A tryptophan sits on a helix beside an oily, leucine- and isoleucine-rich strand at this site on FMN-dependent NADH-azoreductase, an enzyme from Pseudomonadota. The binder is a 63-residue miniprotein that meets it with two strands and a helix. All the structures and binding effects here are computed, and none is measured.

The target: MEDAPLHLSPSHLAVFQGAAPPSAELGQDIAQGGVYIDELFAADLIIIGAPMYNFSIPSQLKGWLDRVLVAGRTFRYTEQGPEGLLPKGKKVFIVSTRGGVYTGNSPVAALDHQEGLLTAALHLIGLSDVTFVRAEGLALGEDAKAAALTQAKLAIGAIAA

The starting binder: QKKKKVFFLKIIVYEKAGKLIILIYFSDEEEDEDDEEEEEEELASELEQKLLSKLKKKAKKKQ

This is the structural model for those sequences.
């Protein structure tokens, strides 16, 4: 079953601004975006797998993000800036995997646009309790891969109960 | 540029003991059997399942 939403398009934006959907397919896709938002309001725990694609997140995950960042539904504008509308107390875990190494003293640390994007998007809608579980260096040989997996599994085991 | 695998975003909503859990992960429906790029997606999914298992056991023990 293919659950990724359609790519956010000018037609989607026009509908969010009050136009009728130009097709039944787009209307159904927009309704699915509403379901994602309802799920976020109800959830206590959110777990997101985020392999790094070209320094960022996969386009399908961005498609989900684009449907849950909705003014008037998950955030609102105030005189002090945007304010998230999701209830407090939800926990987010992001399982981040990457072929290279981007943390520590990595010479390419500035190229990691995955964690900043996810943190900013989730904070915008009120998800501030975000924990990253990282596995890096997965493409740097079997020893590096095994070490990364061991470290990620240890981090999971250490998550306070 | 040749596409090797099609990866699908899967969103699973799981309920246990009155807690609602959203799991977002990637699953492949590949026609090729060897592809090094898939390791990051498969390992993310494996680690997600381990994390989910850890957090489910916590919820069960709250009694």
């Amino acid at each position: 079953m293919e659950d990724a939403p359609l790519h956010l398009s000018p037609s989607h934006l026009a509908v969010f601004q009050g136009a009728a959907p130009p097709s039944a397919e787009l209307g159904q896709d927009i309704a699915q975006g509403g379901v994602y938002i309802d799920e976020l309001f109800a959830a206590d725990l959110i777990i997101i797998g985020a392999p790094m694609y070209n320094f960022s997140i996969p386009s399908q995950l961005k498609g989900w993000l684009d449907r849950v960042l909705v003014a008037g539904r998950t955030f609102r504008y105030t005189e002090q800036g945007p304010e998230g509308l999701l209830p407090k107390g939800k926990k987010v875990f992001i399982v981040s995997t990457r072929g290279g190494v981007y943390t520590g003293n990595s010479p390419v640390a500035a190229l990691d646009h995955q964690e900043g994007l996810l943190t900013a998007a989730l904070h915008l809608i009120g998800l501030s309790d975000v924990t990253f579980v990282r596995a890096e260096g997965l493409a740097l040989g079997e020893d590096a891969k095994a070490a990364a997996l061991t470290q990620a599994k240890l981090a999971i085991g250490a998550i306070a109960a | 540029q040749k596409k090797k695998k099609v990866f699908f975003l899967k969103i699973i909503v799981y309920e246990k003991a009155g807690k609602l859990i959203i799991l977002i992960y990637f699953s492949d429906e590949e026609e090729d059997e060897d592809d090094e790029e898939e390791e990051e997606e498969e390992l993310a999914s494996e680690l997600e399942q381990k994390l989910l298992s850890k957090l489910k056991k916590k919820a069960k023990k709250k009694q």

The binder's second strand pairs with the target's L45, I47 and G49 through backbone hydrogen bonds, next to that tryptophan, W64. Each trial makes substitutions in the working design, the best binder so far, and is compared with it.

Would I22W change how the binder holds the target? I22, on the pairing strand, nestles against the target's E39, L40, A43 and I46.

Result: Yes, predicted binding is weaker, and the working design stays. The variant cannot be placed reliably on the target, so its contacts are unknown. Tryptophan may simply be too bulky here.

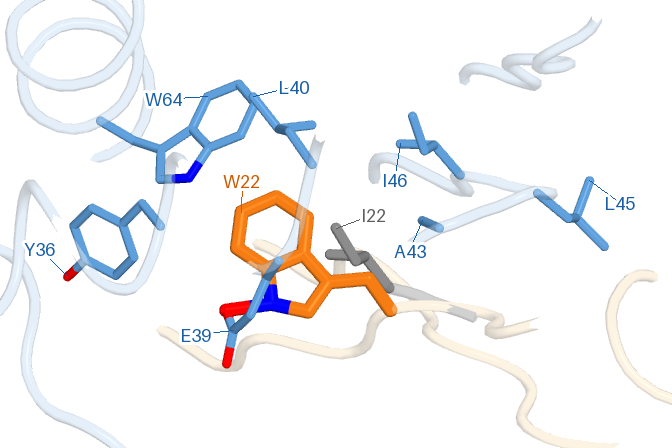
I22W near the target's E39, L40, A43 and I46, with the old side chain gray, the new one orange and target residues blue. These views use one predicted model apiece and draw its polar contacts as dashes; the text goes by what most predictions agree on, which may be fewer bonds.

Is F26M predicted to strengthen or weaken binding? F26, further along that strand, rests on the target's P51, P58, Q60 and L61.

Result: It is predicted to strengthen binding and is carried forward. M26 keeps these contacts except L61, and the binder's L9 now reaches the target's W64. A flexible chain may settle into this corner more easily than a rigid ring.

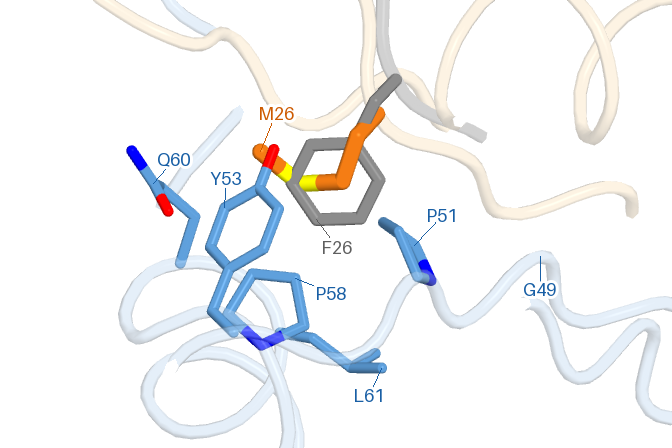
F26M among the target's P51, P58, Q60 and L61.

True or false: would K2N cost the binder some of its binding? K2, in the opening loop, has no lasting contact with the target.

Result: False; predicted binding is retained but no better, so K2 stays. Asparagine finds no partner either, which probably explains the indifference.

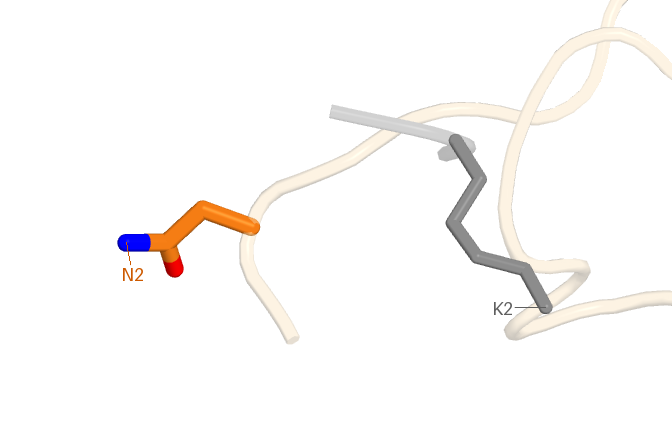
K2N, with the old binder overlaid on the new pose and no target residue near enough to draw.

Is L20K/E36L/K50R favourable or unfavourable? L20, on the pairing strand, touches the target's A42 and A43 and hydrogen-bonds to D44 and L45. On the binder's helix, E36 has no stable partner, while K50 lies against the target's K153 and I156.

Result: Favourable in the prediction, and all three are kept. The binder shifts position. K20 loses the target's A43 but preserves the hydrogen bonds, L36 lies against T97, R98 and L138, and R50 hydrogen-bonds to the backbone of I156, G157 and I159. Leucine may cover an oily patch while arginine caps the end of a target helix, but the credit cannot be divided.

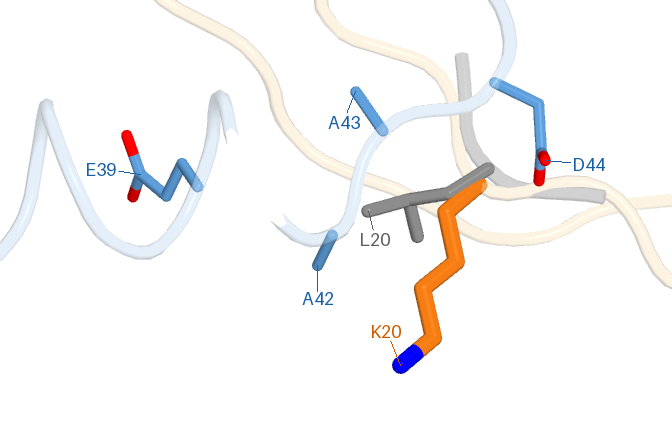
L20K beside the target's E39, A42, A43 and D44.

Would E37H make any difference to binding? E37, early in the binder's helix, leans on the target's Y53 and hydrogen-bonds to it.

Result: Essentially none is predicted, and E37 stays. Histidine only grazes the target's P51 and Y53, suggesting that the lost hydrogen bond is dispensable.

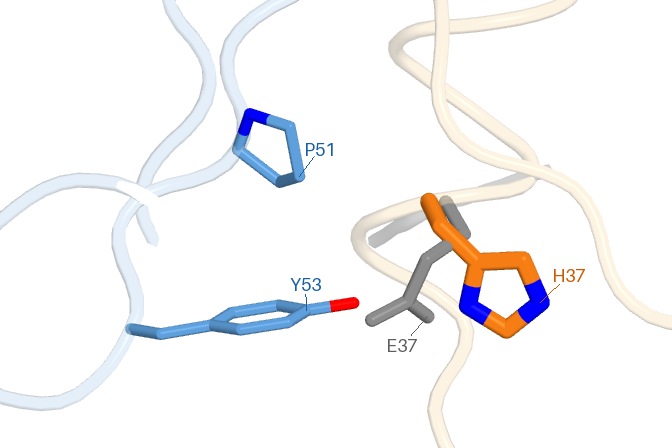
E37H near the target's P51 and Y53.

Is F7R/L23F/R50N expected to strengthen or weaken binding? F7, on the first strand, makes a backbone hydrogen bond to the target's Q60. L23, on the second, touches the target's I47, and R50 bonds to the backbone of I156, G157 and I159.

Result: It is expected to weaken binding and is set aside. The pose moves, with R7 adding a hydrogen bond to the target's Y53 and F23 staying on I47. The shorter N50 touches I156 but makes none of arginine's hydrogen bonds, a plausible cause that this trial does not isolate.

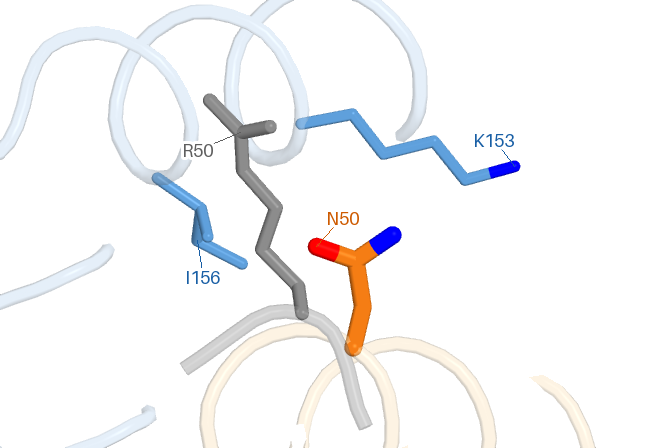
R50N near the target's K153 and I156, with the old binder overlaid on the new pose.

True or false: would E48T give up some binding? E48, midway along the binder's helix, rests against the target's I47.

Result: True, the model shows a loss, so E48 remains. Threonine only brushes the target's I47, G49 and V95. The binder shifts, and its D34 loses a salt bridge to the target's K145. Threonine's branched side chain is a poor fit for helices, which may contribute, but the local contacts explain little.

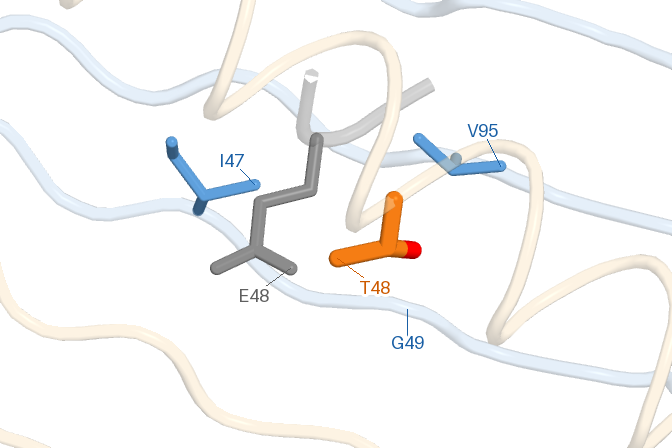
E48T by the target's I47, G49 and V95, with the old binder overlaid on the new pose.

Is Y25D favourable or unfavourable? Y25, on the pairing strand, only skims the target's G49.

Result: Neither; it looks neutral in the prediction, and Y25 stays. Aspartate skims the same glycine, so this side chain seems to contribute little to the interface.

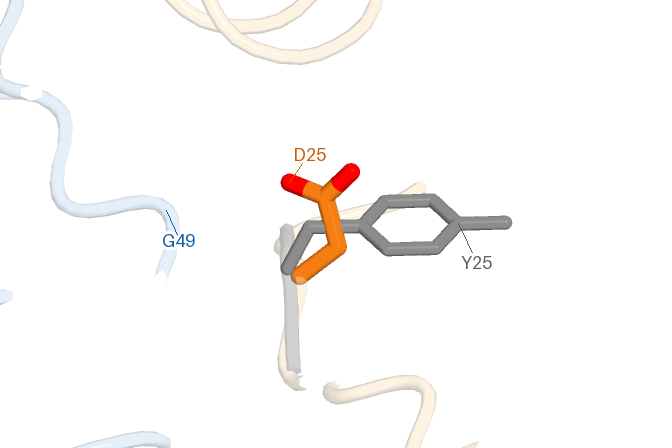
Y25D beside the target's G49.

Would F7Y/L9V/I24S alter the binder's grip? On the first strand, F7's backbone bonds to the target's Q60, and L9 touches Q60 and L61. On the second, I24 pairs with the target's I47 and G49 and sits against I48 and W64.

Result: Yes, the predicted grip is weaker, and the working design stands. Y7 loses steady contact, V9 moves to the target's W64, and S24 pairs with the target's A4, leaving the binder's F8 to pair with G49. Trimming two oily side chains may be what lets the strands rearrange, though no single substitution can be blamed.

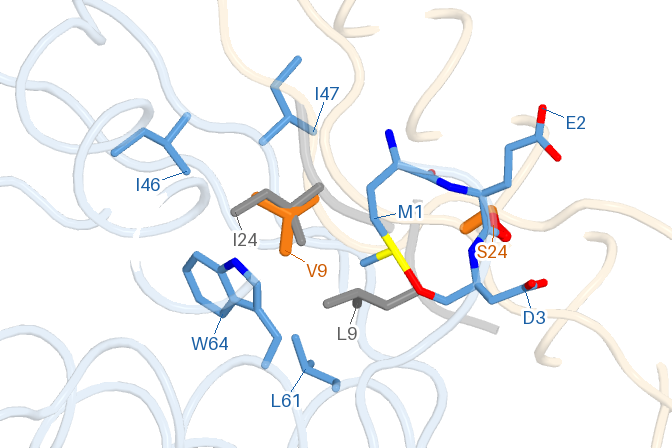
I24S and L9V with the target's M1, E2, D3, I47, L61 and W64, the old binder overlaid on the new pose.

Is A44V predicted to strengthen or weaken binding? A44, on the binder's helix, hardly reaches the target's V95.

Result: It is predicted to strengthen binding and joins the working design. V44 sits properly against the target's V95, and the binder's E42 gains a salt bridge to K153. The extra methyl groups probably fill a small hydrophobic gap.

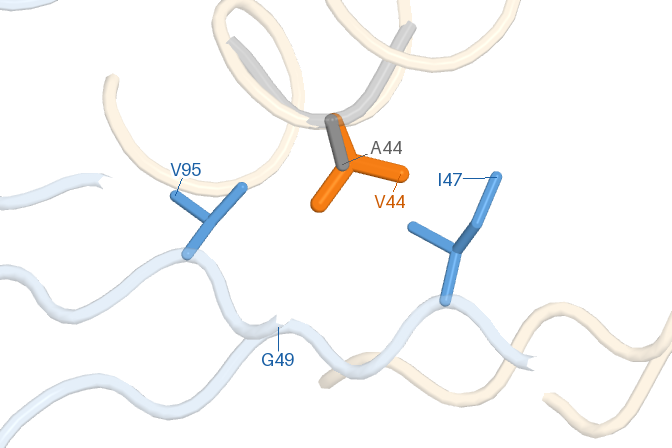
A44V facing the target's I47, G49 and V95.

True or false: would F8T/I22L cost some binding? F8, on the first strand, touches the target's E2, while I22 lies among E39, L40, A43 and I46.

Result: False; computed binding holds level, and the pair is not adopted. T8 has no lasting contact, and L22 keeps the strand pairing and its neighbours apart from A43. Leucine, as large and oily as isoleucine, appears an adequate stand-in.

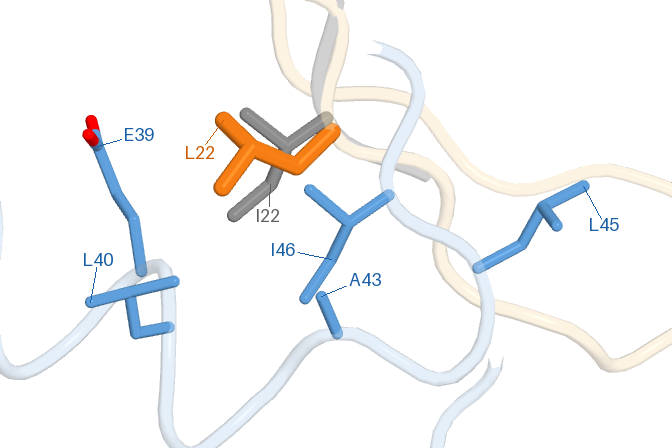
I22L among the target's E39, L40, A43 and I46.

Is I22F/Y25L/E42Y favourable or unfavourable? I22 occupies the pocket by the target's L40 and I46, Y25 skims G49, and E42, on the binder's helix, forms a salt bridge with K153.

Result: Neither, by prediction, so the working design is unchanged. F22 keeps the pairing and trades the target's A43 for W64. L25 still only skims G49, and Y42 rests on K153 with a hydrogen bond in place of the salt bridge. The pocket seems able to take a single nonpolar ring, at least in this combination.

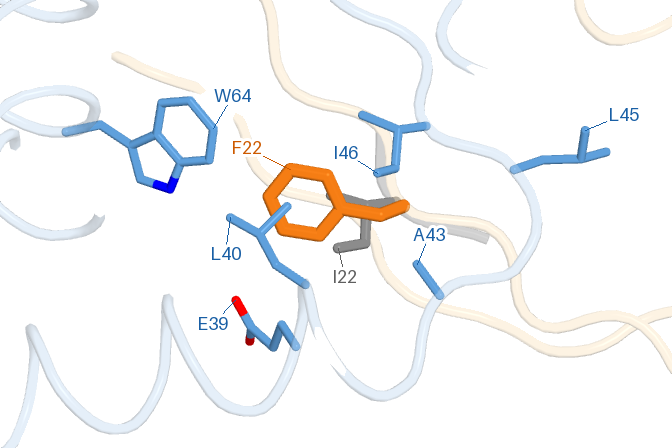
I22F with the target's E39, L40, I46 and W64.

Would K58W change binding? K58, late in the binder's helix, has no steady partner in the working design.

Result: Yes, modelled binding is weaker, and K58 stays. W58 reaches the target's L45 and A161, but the binder shifts: its I11 leaves W64, and its V13 and I22 leave the target's E39. New contacts at the rim may come at the expense of better ones in the middle.

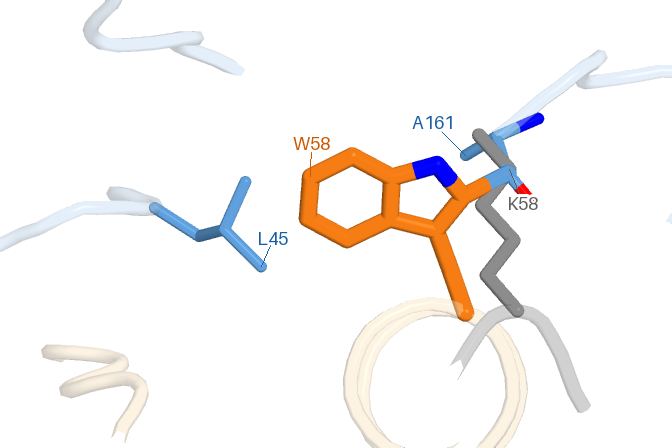
K58W near the target's L45 and A161, with the old binder overlaid on the new pose.

Is I21M/I22Y/V44D expected to strengthen or weaken binding? On the pairing strand, I21 touches the target's L45 and I22 fills the pocket by L40 and I46. On the helix, V44 rests on the target's V95.

Result: It is expected to weaken binding greatly and is dropped. No dependable pose emerges, so there are no contacts to inspect. Burying aspartate's charge or tyrosine's hydroxyl among oily residues could be costly, but neither is tested alone.

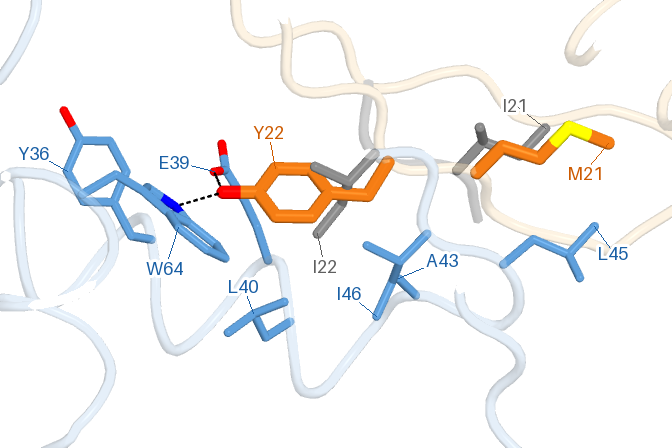
I22Y and I21M near the target's E39, L40, L45 and I46.

True or false: would E40A/L47E lose some binding? On the binder's helix, E40 lies against the target's G49 and P51, and L47 against F93 and I156.

Result: True, and the predicted loss is large, so neither is kept. Both new residues lack stable contacts, and as the pose moves, the binder's L36 leaves the target's R98 and L138. Glutamate probably suits that hydrophobic surface poorly, and alanine may be too short; their shares are unknown.

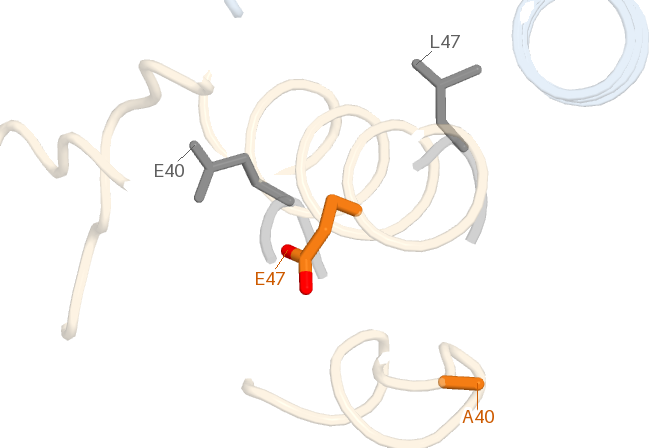
L47E and E40A, with the old binder overlaid on the new pose and no target residue near enough to draw.

Is F7I/E40Q favourable or unfavourable? F7, on the first strand, now only brushes the target's Y53 and Q60, and E40 lies against G49 and P51.

Result: Favourable in the prediction, and both are carried forward. I7 makes the same faint contacts, while Q40 keeps the target's G49 and P51 and adds T97. Glutamine may suit this uncharged surface by keeping glutamate's length without its charge, though F7I could also contribute.

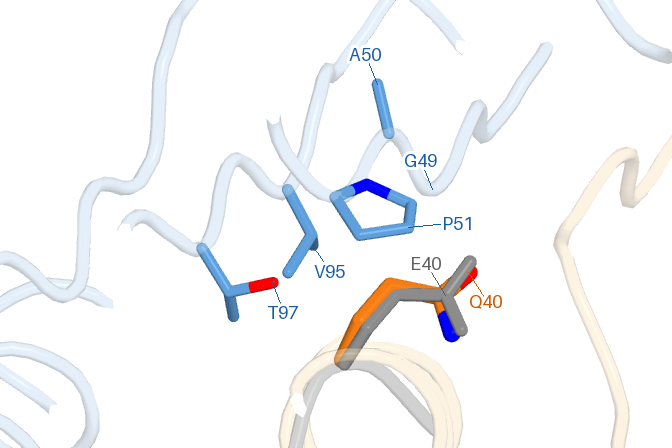
E40Q among the target's G49, P51, V95 and T97.

The best design overall carries F7I/L20K/F26M/E36L/E40Q/A44V/K50R. It is predicted to bind far better than the starting binder, and its interface is modelled with confidence.

The final binder: QKKKKVIFLKIIVYEKAGKKIILIYMSDEEEDEDDLEEEQEELVSELEQRLLSKLKKKAKKKQ

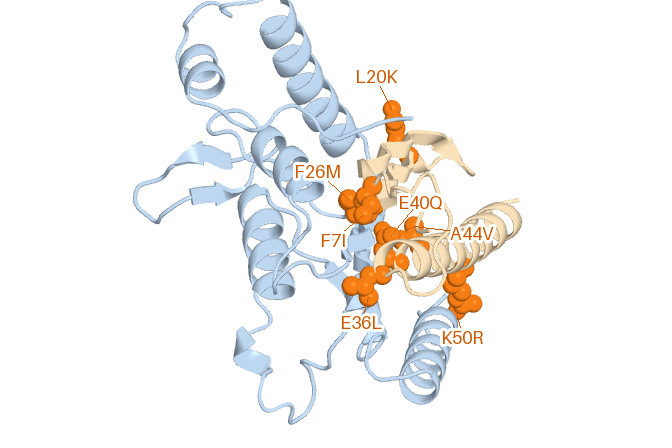
The final complex, with the target pale blue, the binder pale orange and the side chains that differ from the start as orange spheres.

The predictions favour a binder whose strand pairs with the target's D44, L45, I47 and G49, with oily side chains on both sides. Binder positions 9, 11 and 24 cover the region around the target's L61 and W64. Position 22 suits isoleucine and appears to tolerate leucine or phenylalanine, while 26 prefers methionine to phenylalanine.

On the binder's helix, they favour valine at 44 against the target's V95 and leucines at 47 and 51 against F93. Leucine at 36, glutamine at 40 and arginine at 50 also belong to improved designs, though each arrives with other substitutions. Positions 2, 25 and 37 look forgiving.

The predictions argue against tryptophan at 22 or 58 and threonine at 48. Less certainly, since the evidence comes from combined substitutions, they also argue against charges at 44 or 47, tyrosine at 22, and shorter side chains at 9, 24, 40 or 50.